# A helical minibinder on a phage tail assembly protein

The surface that this binder covers, on a phage tail assembly protein from Bacillota, is a hydrophobic face built from helices and loops and edged with polar side chains. The 83-residue binder lays its second helix across that face, while its first helix reaches the rim. All structures and outcomes here are a model's predictions, plausible but unconfirmed by experiment.

Target sequence: MAKKYLPITLDKTRNLSYGMVALMKIEKKLGKPFAKLDFENEMTYEEIANILWAGLSHEDPTLTPEKVAELIDEYSDIQTAVEAMGQAMQDAFGSKNAPGATN

Starting binder: DEEEEEEEKEAKIKALREAIEEAFDMIKELQKELKKKKKELKKADDDEKEEIKSEIIKINLRLIALFMKLYKLMMELAEVENQ

Computed backbone of the complex, before any changes:
């Protein structure tokens, strides 16, 4: 799960990865278990920044969610960031799309 | 009672596998919708583009939430299977 990288253009080209460590960081920052997420409600901007930050931390542990939000505002936009996050998560599971791979 | 504990474990495993399968099915449906919306975006005029972009954002956010839920369900299943 952790070996697939998706490049995202911010202040420089950075690499997104959503392995187990990144997902643990997200759950800790959200303050609630993933099982309690309401998938029909929209994520807040803060939640989006936390999730993106977690995916970038493997490459640059000095980043903070606040810095990542600033980088999106300055060098990118929310649409591009959300699409990259979705693609990076899909890439982490994409080669194993079938439920049989997890059985 | 050991027999009762095994039945509870098997029921929990079945429930987790069903939830995982449901999450994969929802992901597949959203990925199909995302692909369709991206095609619509390419053909849209300027007035339509902003609405379609907003829909694409919503689809990607739902996908992100589903992948995180899927991760948690897979971890729970692995934990139960190791009991």
């Amino acid at each position: 799960m952790a070996k697939k990288y998706l490049p995202i253009t911010l202040d420089k080209t950075r690499n997104l990865s959503y392995g187990m460590v990144a997902l643990m960081k997200i759950e800790k920052k959200l303050g609630k278990p993933f099982a309690k997420l309401d998938f029909e409600n929209e994520m807040t901007y803060e939640e989006i920044a936390n999730i993106l930050w977690a995916g970038l931390s493997h490459e640059d542990p000095t980043l903070t969610p606040e810095k990542v939000a600033e980088l999106i505002d300055e060098y990118s936009d929310i649409q591009t960031a959300v699409e990259a996050m979705g693609q990076a998560m899909q890439d982490a599971f994409g080669s194993k799309n079938a439920p049989g791979a997890t059985n | 009672d050991e027999e009762e504990e095994e039945e509870e474990k098997e029921a929990k495993i079945k429930a987790l596998r069903e939830a995982i399968e449901e999450a994969f099915d929802m992901i597949k449906e959203l990925q199909k919708e995302l692909k369709k919306k991206k095609k619509e975006l390419k053909k849209a005029d300027d007035d339509e583009k902003e609405e379609i972009k907003s829909e694409i954002i919503k689809i990607n956010l739902r996908l992100i939430a589903l992948f995180m839920k899927l991760y948690k369900l897979m971890m729970e299943l692995a934990e139960v299977e190791n009991q």

Each round makes its swaps in the best design so far and is judged against it.

## The flanks and floor of the hydrophobic face

Round 1 makes L41->Q/F67->W/K72->E. In the binder, L41 has no steady contact, F67 rests on target M89, Q90 and F93, and K72 lies against target F34 and forms a salt bridge with target E27. The set appears beneficial to predicted binding and is kept. Q41 hydrogen-bonds to target Q79, and the larger W67 also reaches target G94. E72 sits near the like charge of target E27 but hydrogen-bonds to the backbone of target F34 and A35, which may compensate. The three contributions cannot be separated.

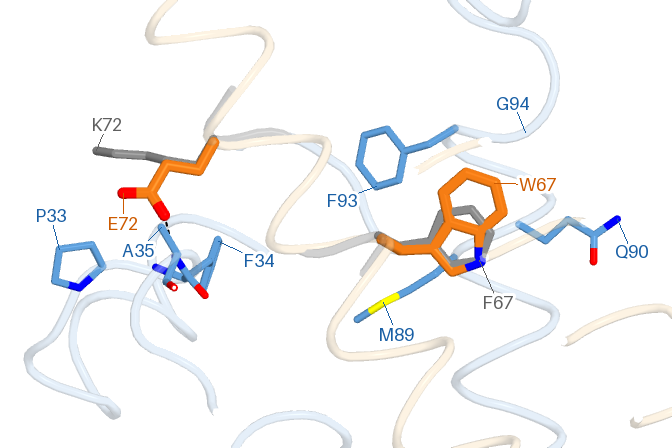
F67->W/K72->E near target F34, A35, M89 and F93, with old side chains gray, new ones orange and target residues blue. Throughout, dashed lines are the polar contacts of just the one model drawn; the description keeps to bonds found in a majority of the models.

Round 2 tries E33->K/I52->V/W67->Y, of which only W67 steadily touches the target, from M89 to G94. The binder likely ranks alongside the best design so far. Y67 loses target G94 but keeps M89, Q90 and F93, so a smaller ring seems sufficient.

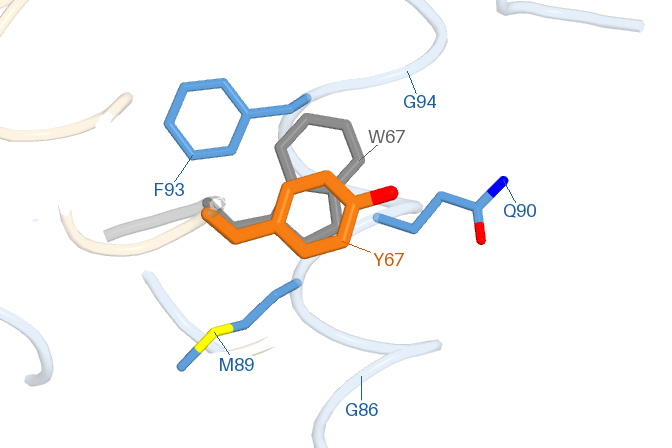
W67->Y beside target M89, Q90, F93 and G94.

Round 3 tries K53->Y/I64->L/A65->E. Binder K53 touches target Q79, A65 touches target F39, and I64 nestles among target M43, I51, V82, M85, G86 and M89. The predicted call: worse. Y53 keeps its partner, but L64 retains only target M85 and M89 while adding F39. E65 hydrogen-bonds to the target's F39 backbone yet approaches its acidic D38. Poorer core fit or charge repulsion could be responsible.

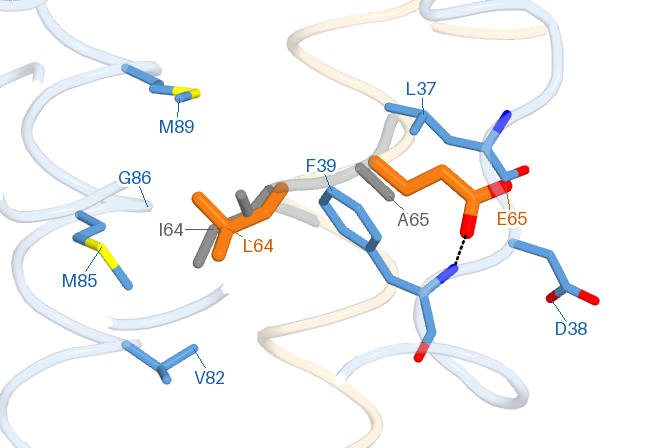
I64->L/A65->E near target D38, F39, M85 and M89.

## The rim around target A35 and F39

Round 4 tries E21->P/K69->N/E72->H. Binder E21 makes no steady contact, K69 lies on target A35 and F39, and E72 holds the backbone of target F34 and A35. In the model, this variant looks like a worse binder. N69 only grazes target A35, and H72 touches target F34 without the hydrogen bonds. Their loss may matter, and proline may also disturb the binder's first helix.

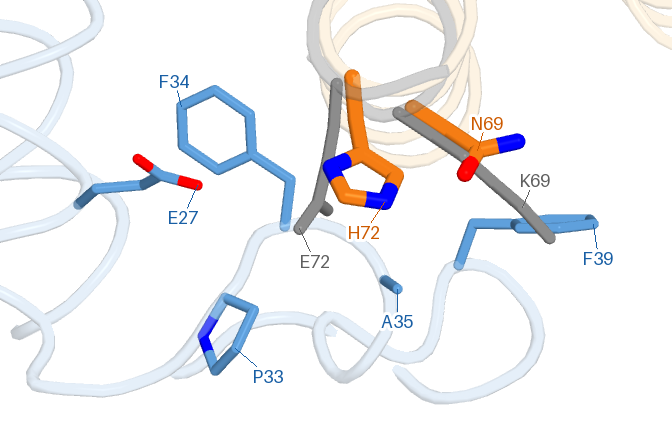
K69->N/E72->H near target F34, A35 and F39.

Round 5 builds K69->L alone, replacing the lysine on target A35 and F39. The variant is predicted to bind neither more strongly nor more weakly. L69 keeps only target A35, suggesting that the positive charge contributes little.

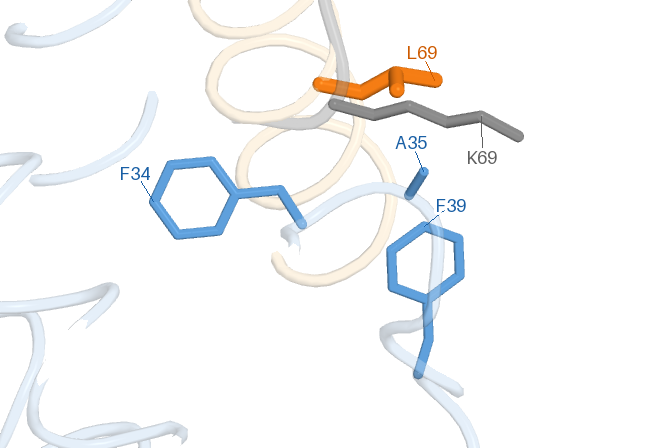
K69->L beside target A35 and F39.

Round 6 tries R62->K, where the arginine merely brushes target F39. The swap appears inconsequential for predicted binding. Lysine keeps both the charge and the glancing contact.

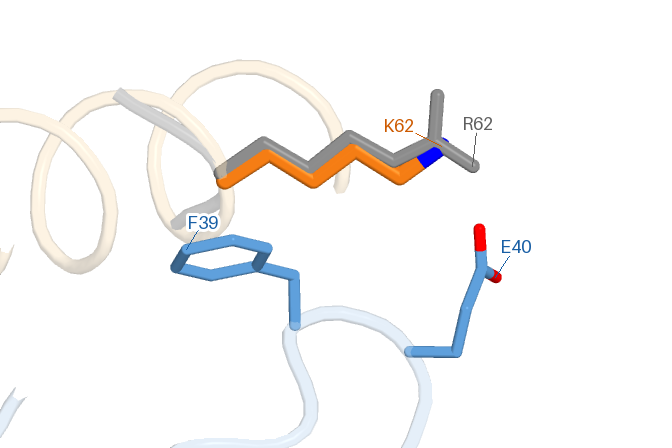
R62->K near target F39 and E40.

Round 7 takes the same lightly engaged arginine through R62->Q. The binder likely ranks level with the best design so far. Q62 settles against target F39 while binder K69 leaves it, and this position seems not to need a charge.

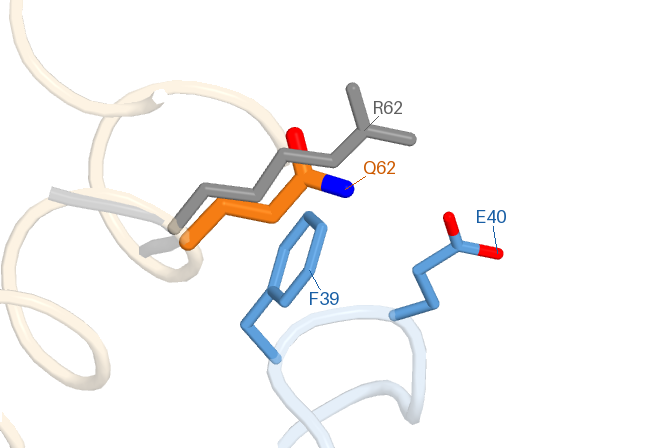
R62->Q near target F39 and E40.

## The core and the edge at target F93

Round 8 tries L63->I/W67->F/Y71->H. Binder L63 has no steady partner, W67 covers target M89, Q90, F93 and G94, and Y71 meets target M20, L23 and F34. The computed call: no difference. F67 gives up target G94, and H71 keeps only target L23. Binder F24, L70 and M74 now touch target F93, perhaps offsetting the losses.

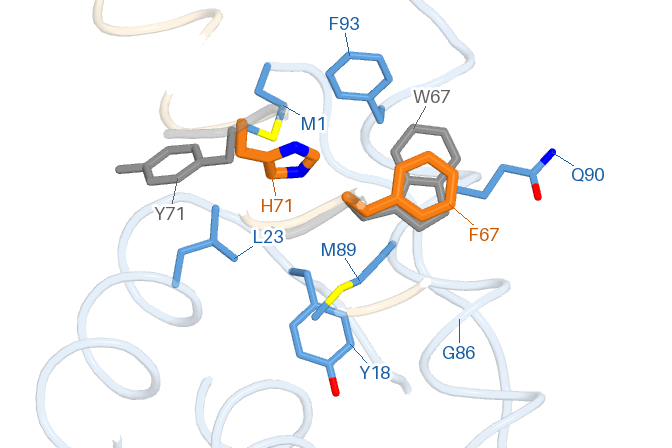
W67->F/Y71->H near target L23, M89 and F93.

Round 9 tries L61->F/R62->K/E72->I. Binder L61 sits on target I48 and V82, R62 skims target F39, and E72 bonds to the target's F34 and A35 backbone. The variant looks like a poorer binder in the prediction. F61 moves onto target M43, E47 and I51, and I72 touches target F34 but has no polar group for hydrogen bonding. Since R62->K alone is neutral, the displaced ring or the lost bonds are the likelier causes.

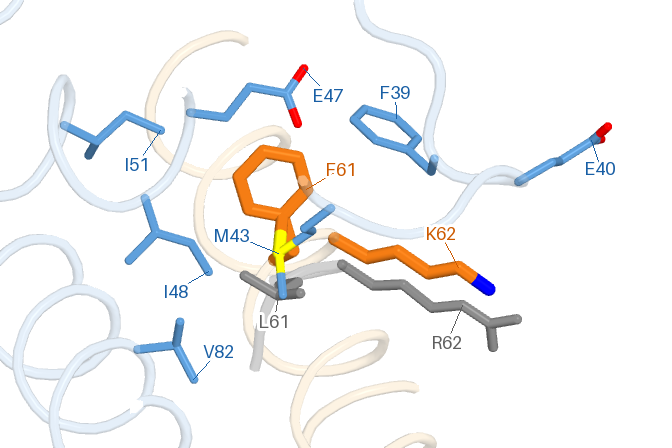
L61->F/R62->K near target F39, M43, I48 and V82.

Round 10 builds M74->R, replacing a methionine that leans on target N97. The variant is predicted to be the stronger binder and is carried forward. R74 hydrogen-bonds to the backbone of target F93, while binder Y71 gains contact with that residue and binder M68 with target L23. A long hydrogen-bond donor probably suits this edge, where the target's helix ends and backbone carbonyls tend to be free.

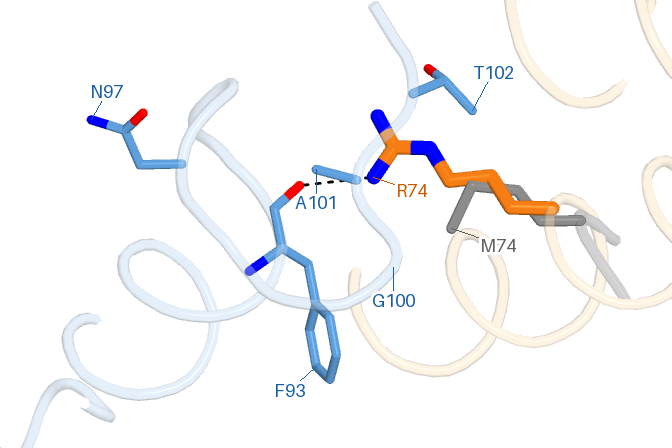
M74->R near target F93 and N97.

Round 11 tries N60->T, where the asparagine lies against target V82 and E83. The swap appears detrimental to predicted binding. T60 keeps only target V82, and binder Q31, K38 and Q41 lose their polar links to target Q90, E83 and Q79. The short, branched threonine may change how the first helix sits against this rim.

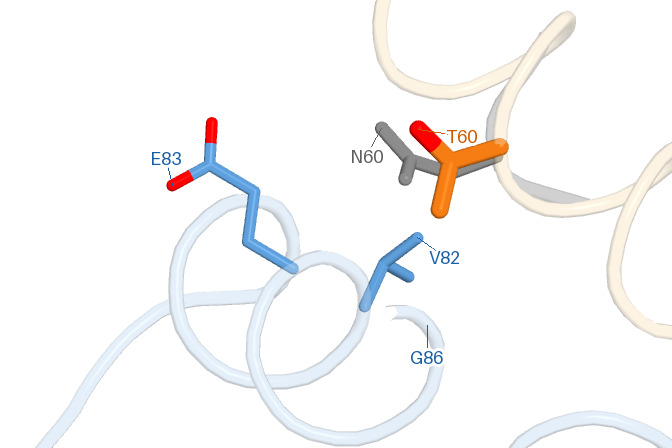
N60->T beside target V82 and E83.

## The F39 loop and its neighbors

Round 12 tries A65->M, where the alanine touches only target F39. The binder likely ranks with the best design so far. M65 also reaches target L37 and M43, so there is room, but the extra contact brings no evident gain.

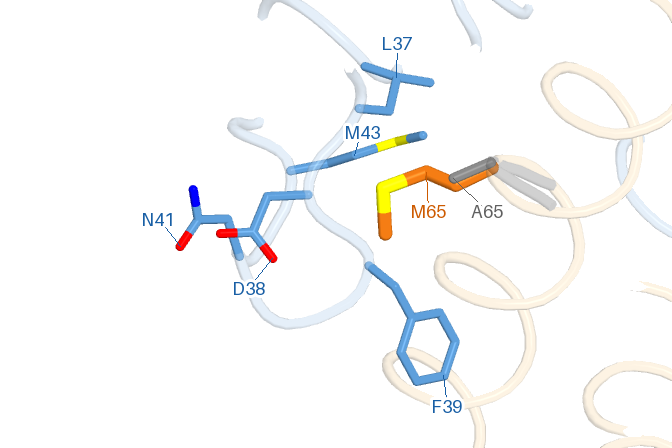
A65->M among target L37, F39 and M43.

Round 13 tries K32->A/A65->M/W67->Y. Binder K32 has no steady contact, A65 meets target F39, and W67 spans target M89 to G94. The predicted call: no difference. M65 adds target M43 and Y67 keeps all the tryptophan's partners, so both sites seem tolerant.

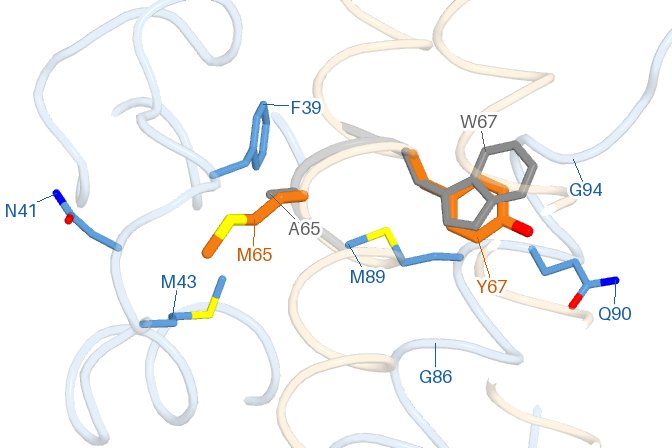
A65->M/W67->Y near target F39, M43, M89 and Q90.

Round 14 tries L66->V/M68->K/E72->K. Binder L66 touches target F39, M68 sits among target L23, I26, F34 and M89, and E72 grips the target's F34 and A35 backbone. As modelled, the variant looks like a worse binder. The pose shifts, and V66 and K72 make no steady contact. K68 turns to hydrogen-bond with the backbone of target F34, A35 and L37. The hydrophobic pocket probably rejects a charge, though the other swaps may share responsibility.

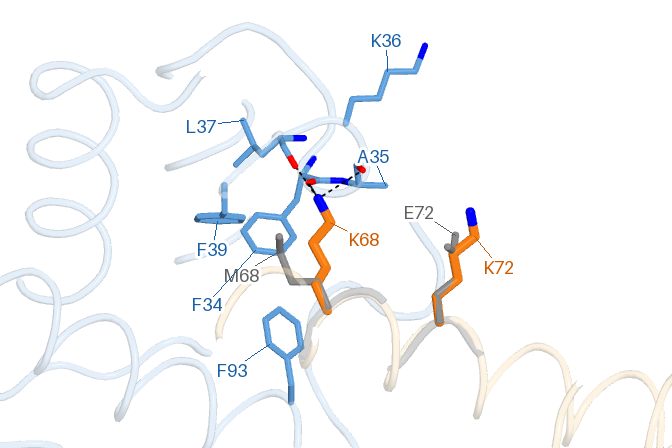
M68->K/E72->K near target F34, A35 and L37, with the old binder laid onto the new pose.

Round 15 builds I52->V/A65->M/K69->L. Binder I52 has no steady partner, A65 touches target F39, and K69 touches target A35 and F39. This variant is computed to bind more strongly, and all three swaps are kept. M65 covers target L37, F39 and M43, L69 rests on target A35, and V52 stays clear. Earlier rounds containing these swaps were neutral, and the contacts do not explain the joint gain.

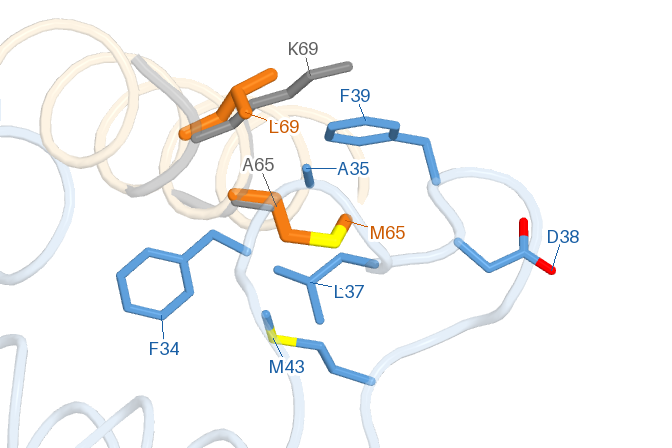
A65->M/K69->L near target A35, L37, F39 and M43.

## The polar margins and the aromatic patch

Round 16 tries Q31->R/E72->H/R74->A. Binder Q31 hydrogen-bonds to target Q90, E72 to the backbone of target F34 and A35, and R74 to that of target F93. The set appears detrimental to predicted binding. R31 preserves its bond, whereas H72 and A74 merely touch target F34 and F93, respectively. Losing backbone bonds at both margins is the likely cost.

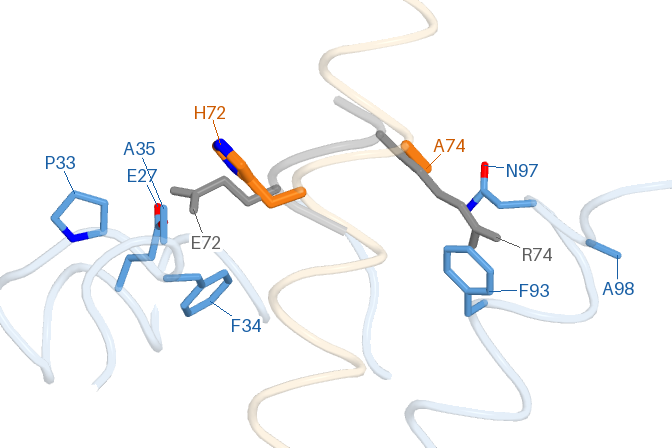
E72->H/R74->A near target F34, A35 and F93.

Round 17 tries W67->Y alone, replacing the tryptophan on target M89, Q90, F93 and G94. The binder likely ranks alongside the best design so far, which stays unchanged. Y67 keeps the same partners, so either ring seems to serve.

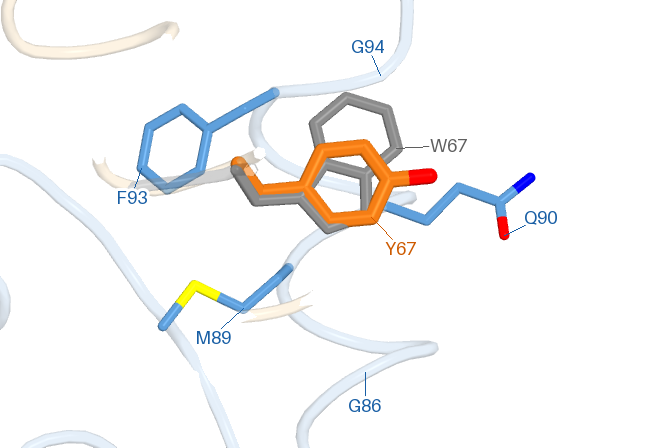
W67->Y beside target M89, Q90, F93 and G94.

## The whole interface

The best design overall comes from round 15 and carries L41->Q/I52->V/A65->M/F67->W/K69->L/K72->E/M74->R. It is predicted to bind far better than the starting design, with a confidently modelled interface.

Final binder: DEEEEEEEKEAKIKALREAIEEAFDMIKELQKELKKKKKEQKKADDDEKEEVKSEIIKINLRLIMLWMLLYELRMELAEVENQ

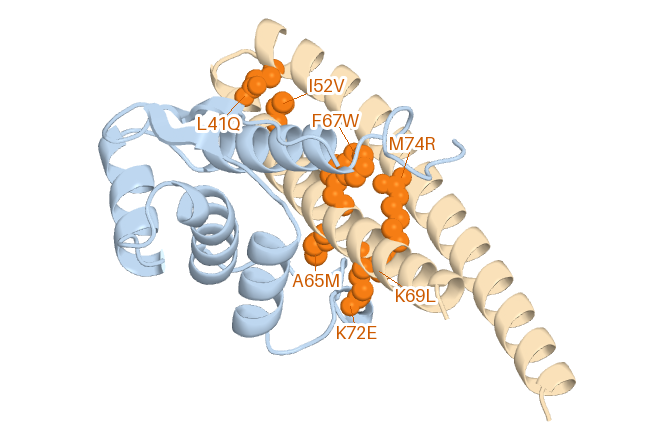
The final complex, with the target pale blue, the binder pale orange and side chains that differ from the start as orange spheres.

The predictions favor a hydrophobic core of binder L61, I64 and M68, covering target I26, F34, I48, I51, V82, M85 and M89. An aromatic ring at binder position 67 covers target F93, with tyrosine serving about as well as tryptophan. Binder M65 and L69 suit the rim from target A35 to F39 when introduced together with V52, while position 62 is tolerant.

At the margins, the predictions favor side chains that hydrogen-bond to target backbone: arginine at binder position 74 and glutamate at 72. Every variant replacing that glutamate fares worse, though always alongside other swaps. Binder N60 is worth keeping, apparently supporting the polar links of binder Q31, K38 and Q41.

The model argues against threonine at binder position 60. Less certainly, because these swaps come only in combinations, it disfavors phenylalanine at 61, leucine at 64, lysine at 68 and an acid at 65, beside target D38.